# A Minibinder Against Signal Peptidase I

The binder covers a largely hydrophobic surface of signal peptidase I from Bacillales, formed by helices rich in aliphatic and aromatic side chains and by neighboring loops. Polar and positively charged groups are scattered around it.

Target sequence: MPANLTACYLIKEVIRKQGWVELPAEGTSMYPLIKQGNICRFVPCEAMKLKKGEIILFHTLSGSLVAHRLLSVESLNEQVTYRLKGDTNFGADEPVGQEQLIGKLTSINKGKYRIKLPSLSVHVWSQMILLFPILTVFLRAYLNRRCPNEIYTSSEKN

Starting binder sequence: NEIKEILKFLKEKFKNDEDFKKAIDYVLQAFKKYEDKLDDEEIKFFIEILMLLIKIYDERKKQ

Backbone model:
Amino acid sequence: MPANLTACYLIKEVIRKQGWVELPAEGTSMYPLIKQGNICRFVPCEAMKLKKGEIILFHTLSGSLVAHRLLSVESLNEQVTYRLKGDTNFGADEPVGQEQLIGKLTSINKGKYRIKLPSLSVHVWSQMILLFPILTVFLRAYLNRRCPNEIYTSSEKN
Amino acid sequence: NEIKEILKFLKEKFKNDEDFKKAIDYVLQAFKKYEDKLDDEEIKFFIEILMLLIKIYDERKKQ
């Protein structure tokens, strides 16, 4: 078993056994809600109860851990897929299957303060980023100027 | 109250940028709807977002 997939299975086991997992954020795909170094808490999720705008921890088929925003849930031929996107990415991720889902975000520890979800201010921000895609363009341009070595359109780990 | 003054300032600062104005108007309407329900941590995040929008606008003007 590839080592990166083994780590994903260990995280799934941790969340199953203790009911939560905390992971440090890397990258900029969910900036400014989640910044590099923030400690994110995830809990088990029921795939059929996930709502648009929630932030979902999943693993890619190559074994990367990613936390991105749910855009939609699609059903085709009795197969359910999840469309997710980083807030600062221009395009959605490759379709995500139910077996790839690990958990949903419930808190962000930013060091000096902690955001617990659900949160009205986070809900407002979530609606802004979903309703005004120009914000993604502005955020990505801003990040490219500040963090040029990290910015290309690839997915970011979380 | 403090947040309302910040939002008023942002709306005036961005009034000639249609895309930012629409986003600011959305935030103003949402804040009026929920203002009595925000806790201290939510206010901190909200202020952080507003300051980021100002910084982004200022940097885009320099382009």
């Amino acid at each position: 078993m590839p080592a990166n997939l083994t780590a994903c299975y260990l995280i799934k086991e941790v969340i199953r056994k203790q009911g939560w997992v905390e992971l440090p954020a890397e990258g900029t795909s969910m900036y400014p809600l989640i910044k590099q170094g923030n400690i994110c808490r995830f809990v088990p999720c029921e795939a059929m109860k996930l709502k648009k705008g929630e932030i979902i921890l999943f693993h890619t088929l190559s074994g990367s851990l990613v936390a991105h925003r749910l855009l939609s849930v699609e059903s085709l031929n009795e197969q359910v897929t999840y469309r997710l996107k980083g807030d600062t990415n221009f395009g959605a991720d490759e379709p995500v299957g139910q077996e790839q889902l690990i958990g949903k975000l419930t808190s962000i520890n930013k060091g000096k303060y902690r955001i617990k979800l659900p949160s009205l201010s986070v809900h407002v921000w979530s609606q802004m980023i979903l309703l005004f895609p120009i914000l993604t363009v502005f955020l990505r341009a801003y990040l490219n100027r500040r963090c040029p070595n990290e910015i290309y359109t690839s997915s970011e780990k979380n | 109250n403090e947040i309302k003054e910040i939002l008023k300032f942002l709306k005036e600062k961005f009034k000639n940028d249609e895309d930012f104005k629409k986003a600011i108007d959305y935030v103003l309407q949402a804040f009026k709807k929920y203002e009595d329900k925000l806790d201290d941590e939510e206010i901190k995040f909200f202020i952080e977002i507003l300051m980021l929008l100002i910084k982004i606008y200022d940097e885009r003007k320099k382009q």

The binder has 63 residues and meets the target through its second and third helices. Helix 2 follows the target from Leu120 to Phe138, while helix 3 reaches from the region around target Tyr113, past Pro32, to Tyr142 and Arg145.

All structures and outcomes here come from computation, with no affinity measured. Each variant is made from the running best, initially the starting binder, and compared with it.

## Around target Leu120 and Met128

With L38E, computed binding goes down. Binder Leu38, in the loop before helix 3, rests against target Leu120, whereas glutamate hardly reaches it, and binder Lys37 also loses touch with Leu120. A carboxylate is probably poor cover for this nonpolar side chain, and Leu38 stays.

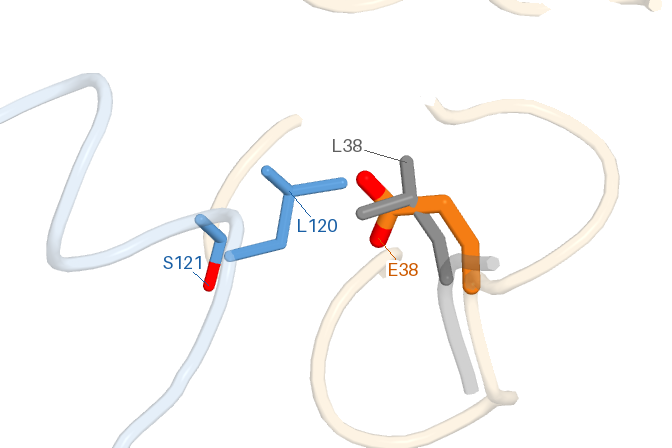
L38E near target Leu120 and Ser121, with the old side chain in gray, the new one in orange and target residues in blue. Here and below, any dashes link polar atoms that lie close in one sampled model; the text goes by what most predictions agree on, which may be fewer bonds.

Y26F+E42D scores far above the starting binder and becomes the running best. In helix 2, Phe26 keeps the tyrosine's contacts with target Gln127, Met128, Leu131 and Phe132 and adds Val124. In helix 3, the shorter Asp42 preserves hydrogen bonds to target Ser119 and the Leu120 backbone, and bonds to both the side chain and backbone of Ser121. Aspartate is well suited to capping the start of a helix in this way, but neither mutation can be credited alone.

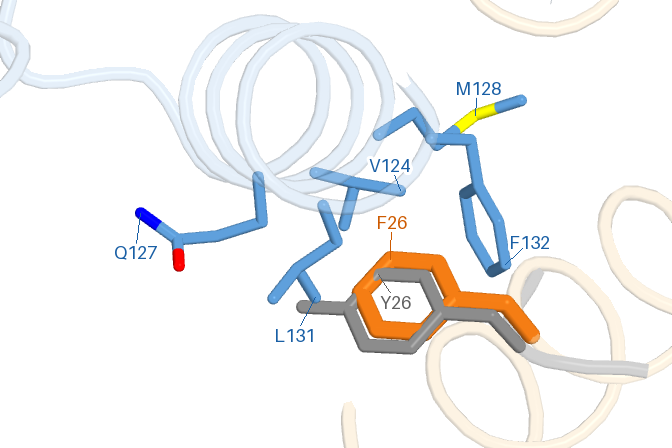
Y26F among target Val124, Gln127, Met128, Leu131 and Phe132.

F26I ranks far lower than the running best. Of the target residues that the ring touches, isoleucine retains only Phe132, and binder Tyr34 loses target Val124. The shorter, branched side chain apparently cannot span this stretch of helix, so Phe26 is kept.

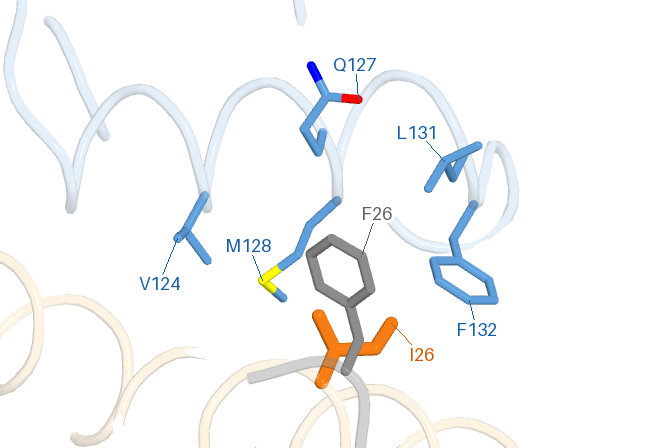
F26I with target Val124, Gln127, Met128, Leu131 and Phe132.

## Helix 3 and the hydrophobic center

K44E+L52K is far inferior by the score and is dropped. In the running best, binder Lys44 lies against target Tyr113, and Leu52 against target Tyr31, Pro32 and Tyr142. The variant cannot be placed reliably on the target, so its contacts are unknown. Putting a charge among those rings is a plausible cost, although the charge reversal at position 44 may also matter.

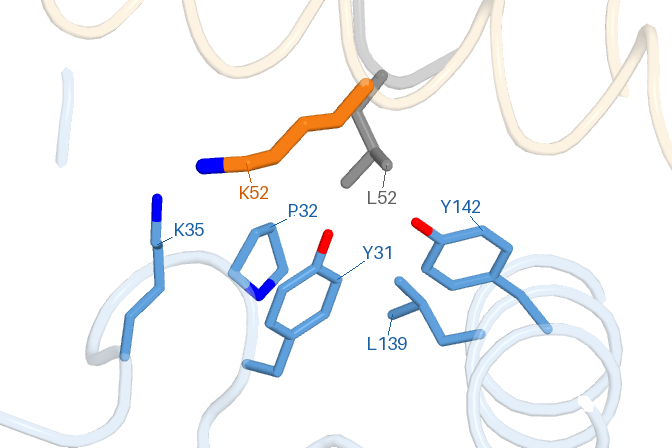
L52K and target Tyr31, Pro32, Lys35, Leu139 and Tyr142.

E59W is expected to hurt binding. Near the end of helix 3, Glu59 touches target Tyr142 and forms salt bridges with Arg145 and Arg146. Tryptophan instead leans on target Ala141 and Arg145, which seems not to repay the lost charge pairing. Glu59 remains.

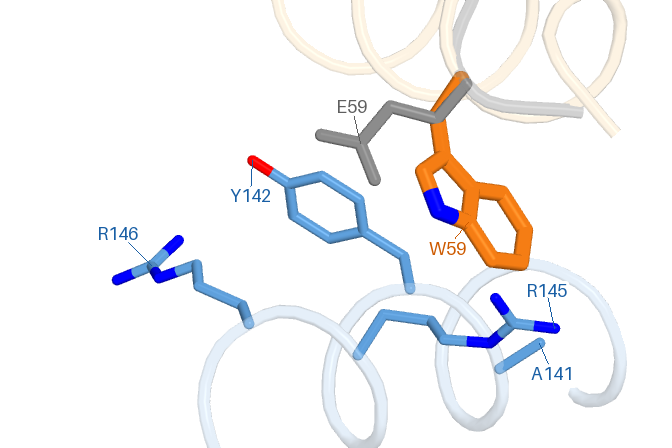
E59W beside target Ala141, Tyr142, Arg145 and Arg146.

E41R sends computed binding sharply down and is discarded. Glu41, early in helix 3, sits against target Tyr113, while arginine only grazes Tyr113 and Arg114. A positive charge near target Arg114 may be unfavorable, but the small change in contacts does not fully explain so large a loss.

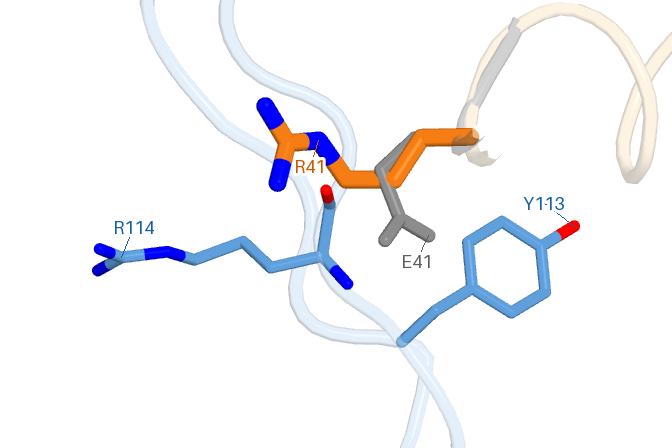
E41R next to target Tyr113 and Arg114.

F26W+I56K scores far below the running best, and neither mutation is kept. It enlarges the binder's ring beside target Met128 and puts a charge where Ile56 meets target Phe138, Leu139 and Tyr142. No dependable arrangement of the complex emerges. Crowding by tryptophan, burial of lysine or both could be responsible.

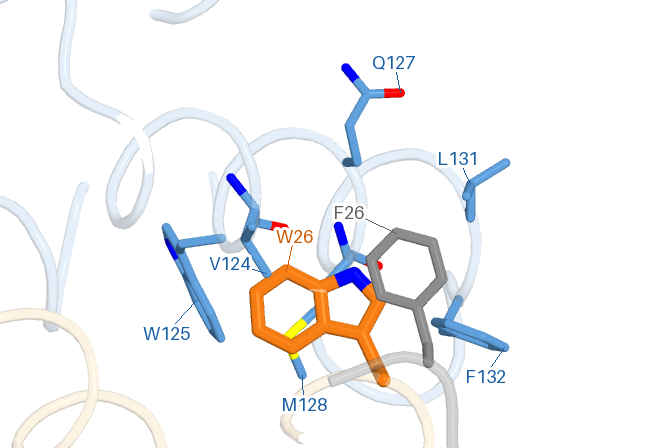
F26W, with the variant laid onto the earlier design's pose, near target Val124, Trp125, Met128 and Phe132.

F45Y+R60H ranks much lower and is set aside. Binder Phe45 nestles among target Leu33, Lys110, Ile115, Ser121, Val122 and Trp125, while Arg60 touches target Phe138. A tyrosine hydroxyl may be hard to accommodate in that mostly nonpolar pocket. However, the variant's position on the target is uncertain, and the two mutations' effects cannot be separated.

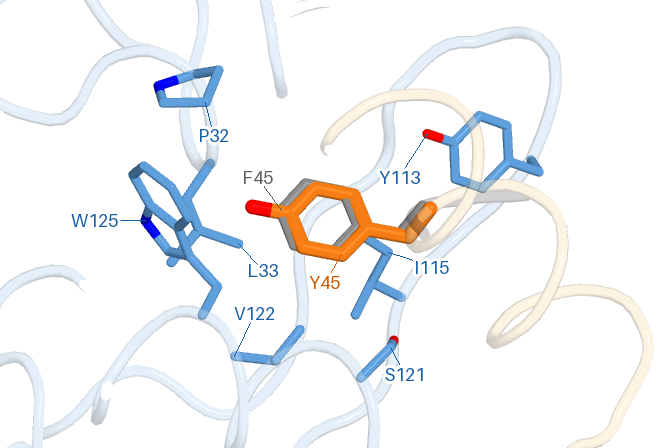
F45Y amid target Leu33, Ile115, Ser121, Val122 and Trp125.

## Along the target helix bearing Phe138

L53Q is expected to hurt binding greatly. Leu53, in helix 3, only brushes target Met128 and Leu135, and glutamine keeps a faint contact with Leu135. These contacts do not explain the size of the effect. A polar amide might disturb the packing between the binder's own helices, and the leucine is retained.

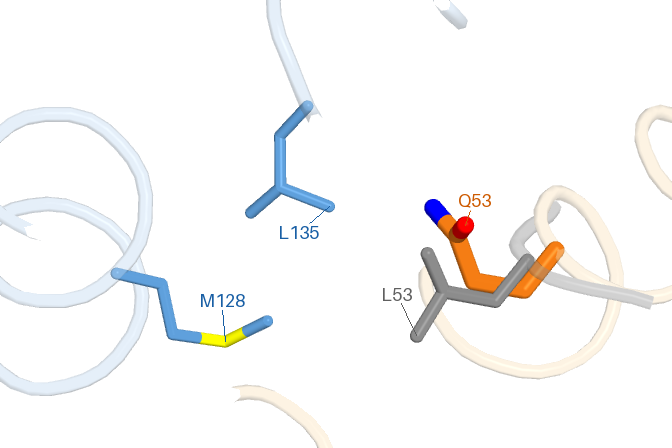
L53Q with target Met128 and Leu135.

With K55F, computed binding goes far down. Phenylalanine makes fuller contact with target Tyr142 than the helix 3 lysine does, but the salt bridge between binder Glu48 and target Lys35 disappears, as does binder Asp19's contact with target Phe138. Losses elsewhere may thus outweigh a local gain. Lys55 stays.

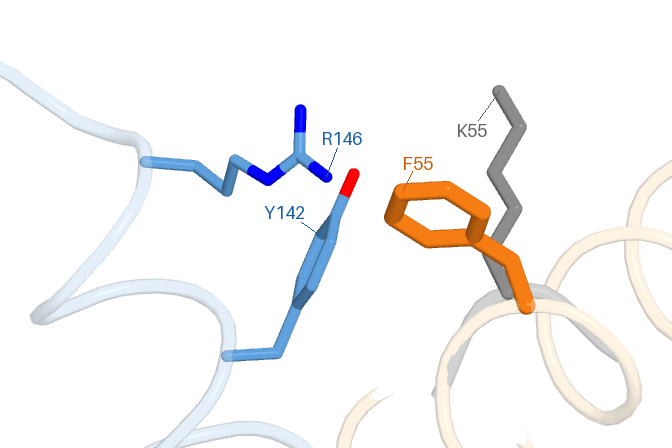
K55F beside target Tyr142 and Arg146.

F20L is inferior by the score and is not carried forward. Both side chains reach target Phe138 from helix 2, but with leucine, binder Asp19 loses Phe138 and Tyr34 loses target Val124. The smaller residue may seat the helix differently.

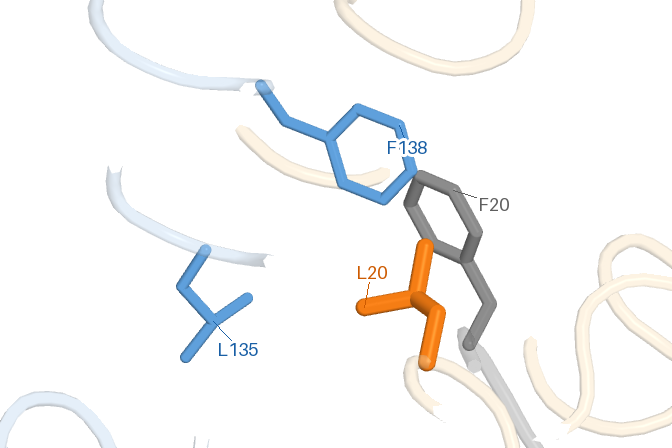
F20L near target Leu135 and Phe138.

R60V ranks higher and becomes the running best. At the end of helix 3, arginine touches only target Phe138, whereas valine also reaches Ala141 and Tyr142. Binder Phe20 gains target Ile134 and Leu135, although some contacts lapse, including that of Phe26 with target Val124. A compact, nonpolar side chain seems to suit this patch, and removing a positive charge near target Arg145 may contribute.

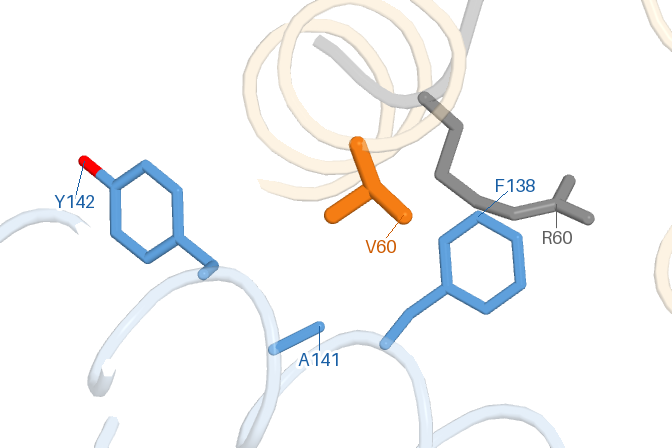
R60V with target Phe138, Ala141 and Tyr142.

## The target loops and the binder's remaining surfaces

E48W scores below the new running best. In the middle of helix 3, Glu48 forms a salt bridge with target Lys35 and a hydrogen bond with Tyr113. Tryptophan trades both for contact with target Pro32. Binder Glu41 and Lys44 also lose Tyr113, and Asp42 loses its bond to target Ser119. Glu48, which appears to organize this polar region, is kept.

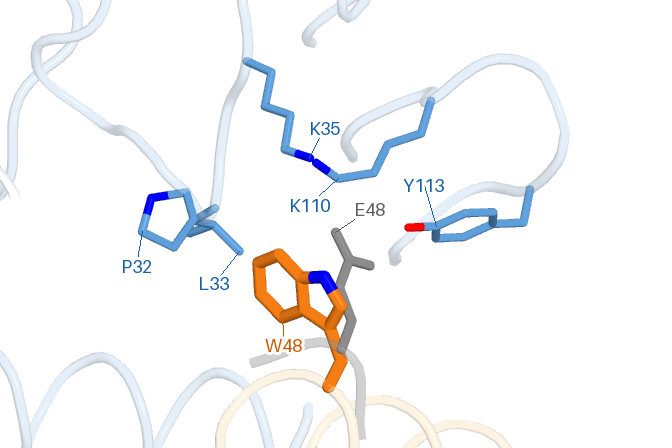
E48W among target Pro32, Leu33, Lys35, Lys110 and Tyr113.

F26L+F46Y is expected to hurt binding substantially and is dropped. Leu26 retains target Gln127, Met128 and Phe132 but misses Leu131. In helix 3, Tyr46 touches target Ser121 and Val124 just as Phe46 does, while binder Tyr34 loses Val124. Reduced coverage at position 26 would agree with the isoleucine result, but the added hydroxyl at position 46 could also be costly.

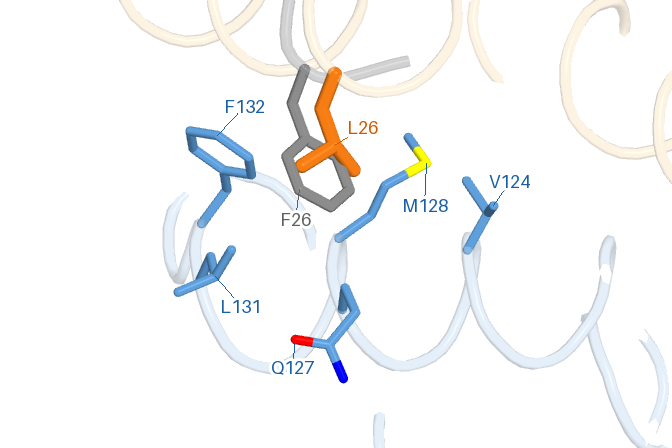
F26L alongside target Val124, Gln127, Met128, Leu131 and Phe132.

With A23I, computed binding goes up, making this variant the running best. Ala23, in helix 2, touches only target Phe132, and isoleucine extends to Leu135 as well. Binder Phe20 gives up target Ile134 and Leu135, while Asp19 regains target Phe138 and Tyr34 reaches target His123. The larger side chain probably fills hydrophobic space that alanine leaves open.

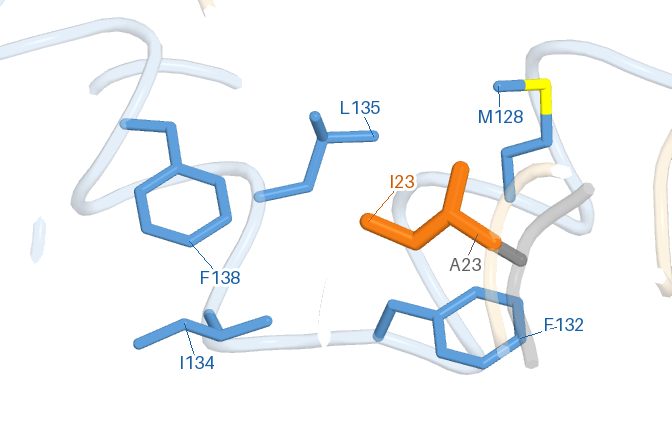
A23I among target Met128, Phe132, Ile134, Leu135 and Phe138.

K8D leaves computed binding essentially unchanged. Neither lysine nor aspartate at this helix 1 position makes a lasting contact with the target, which likely explains why reversing the charge matters so little. The running best keeps Lys8.

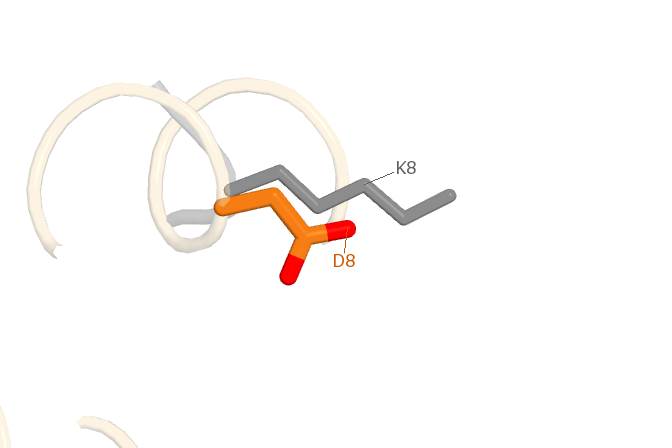
K8D, with no target residue close enough to be drawn.

## The whole interface

The best design overall carries A23I+Y26F+E42D+R60V. It ranks far higher than the starting binder, and its interface is predicted with confidence.

Final binder sequence: NEIKEILKFLKEKFKNDEDFKKIIDFVLQAFKKYEDKLDDEDIKFFIEILMLLIKIYDEVKKQ

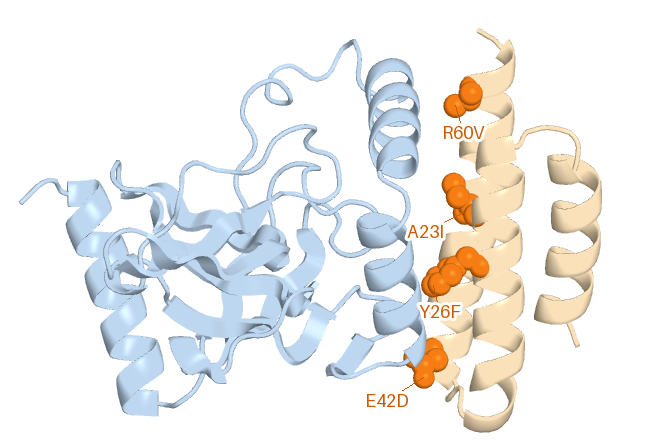
The final complex, with the target in pale blue, the binder in pale orange and the side chains that differ from the start as orange spheres.

The predictions favor a binder with a closely fitted hydrophobic face. On helix 2, this means phenylalanine at position 20 against target Phe138, isoleucine at 23 against Phe132 and Leu135, and phenylalanine at 26 across Met128 and Leu131. On helix 3, compact Val60 is preferred to arginine, and Leu53 to glutamine. Binder Phe45, Phe46, Leu52 and Ile56 supply further nonpolar contact, although their individual importance is less certain because each is changed only in a pair.

Around that face, the predictions favor acidic binder residues: Glu41 by target Tyr113, Asp42 at Ser119 and Ser121, Glu48 at Lys35 and Tyr113, and Glu59 at Arg145. They disfavor placing charged or polar groups on the hydrophobic face, shrinking the rings at positions 20 and 26, putting a positive charge at 41, and gaining an aromatic contact at the expense of a salt bridge.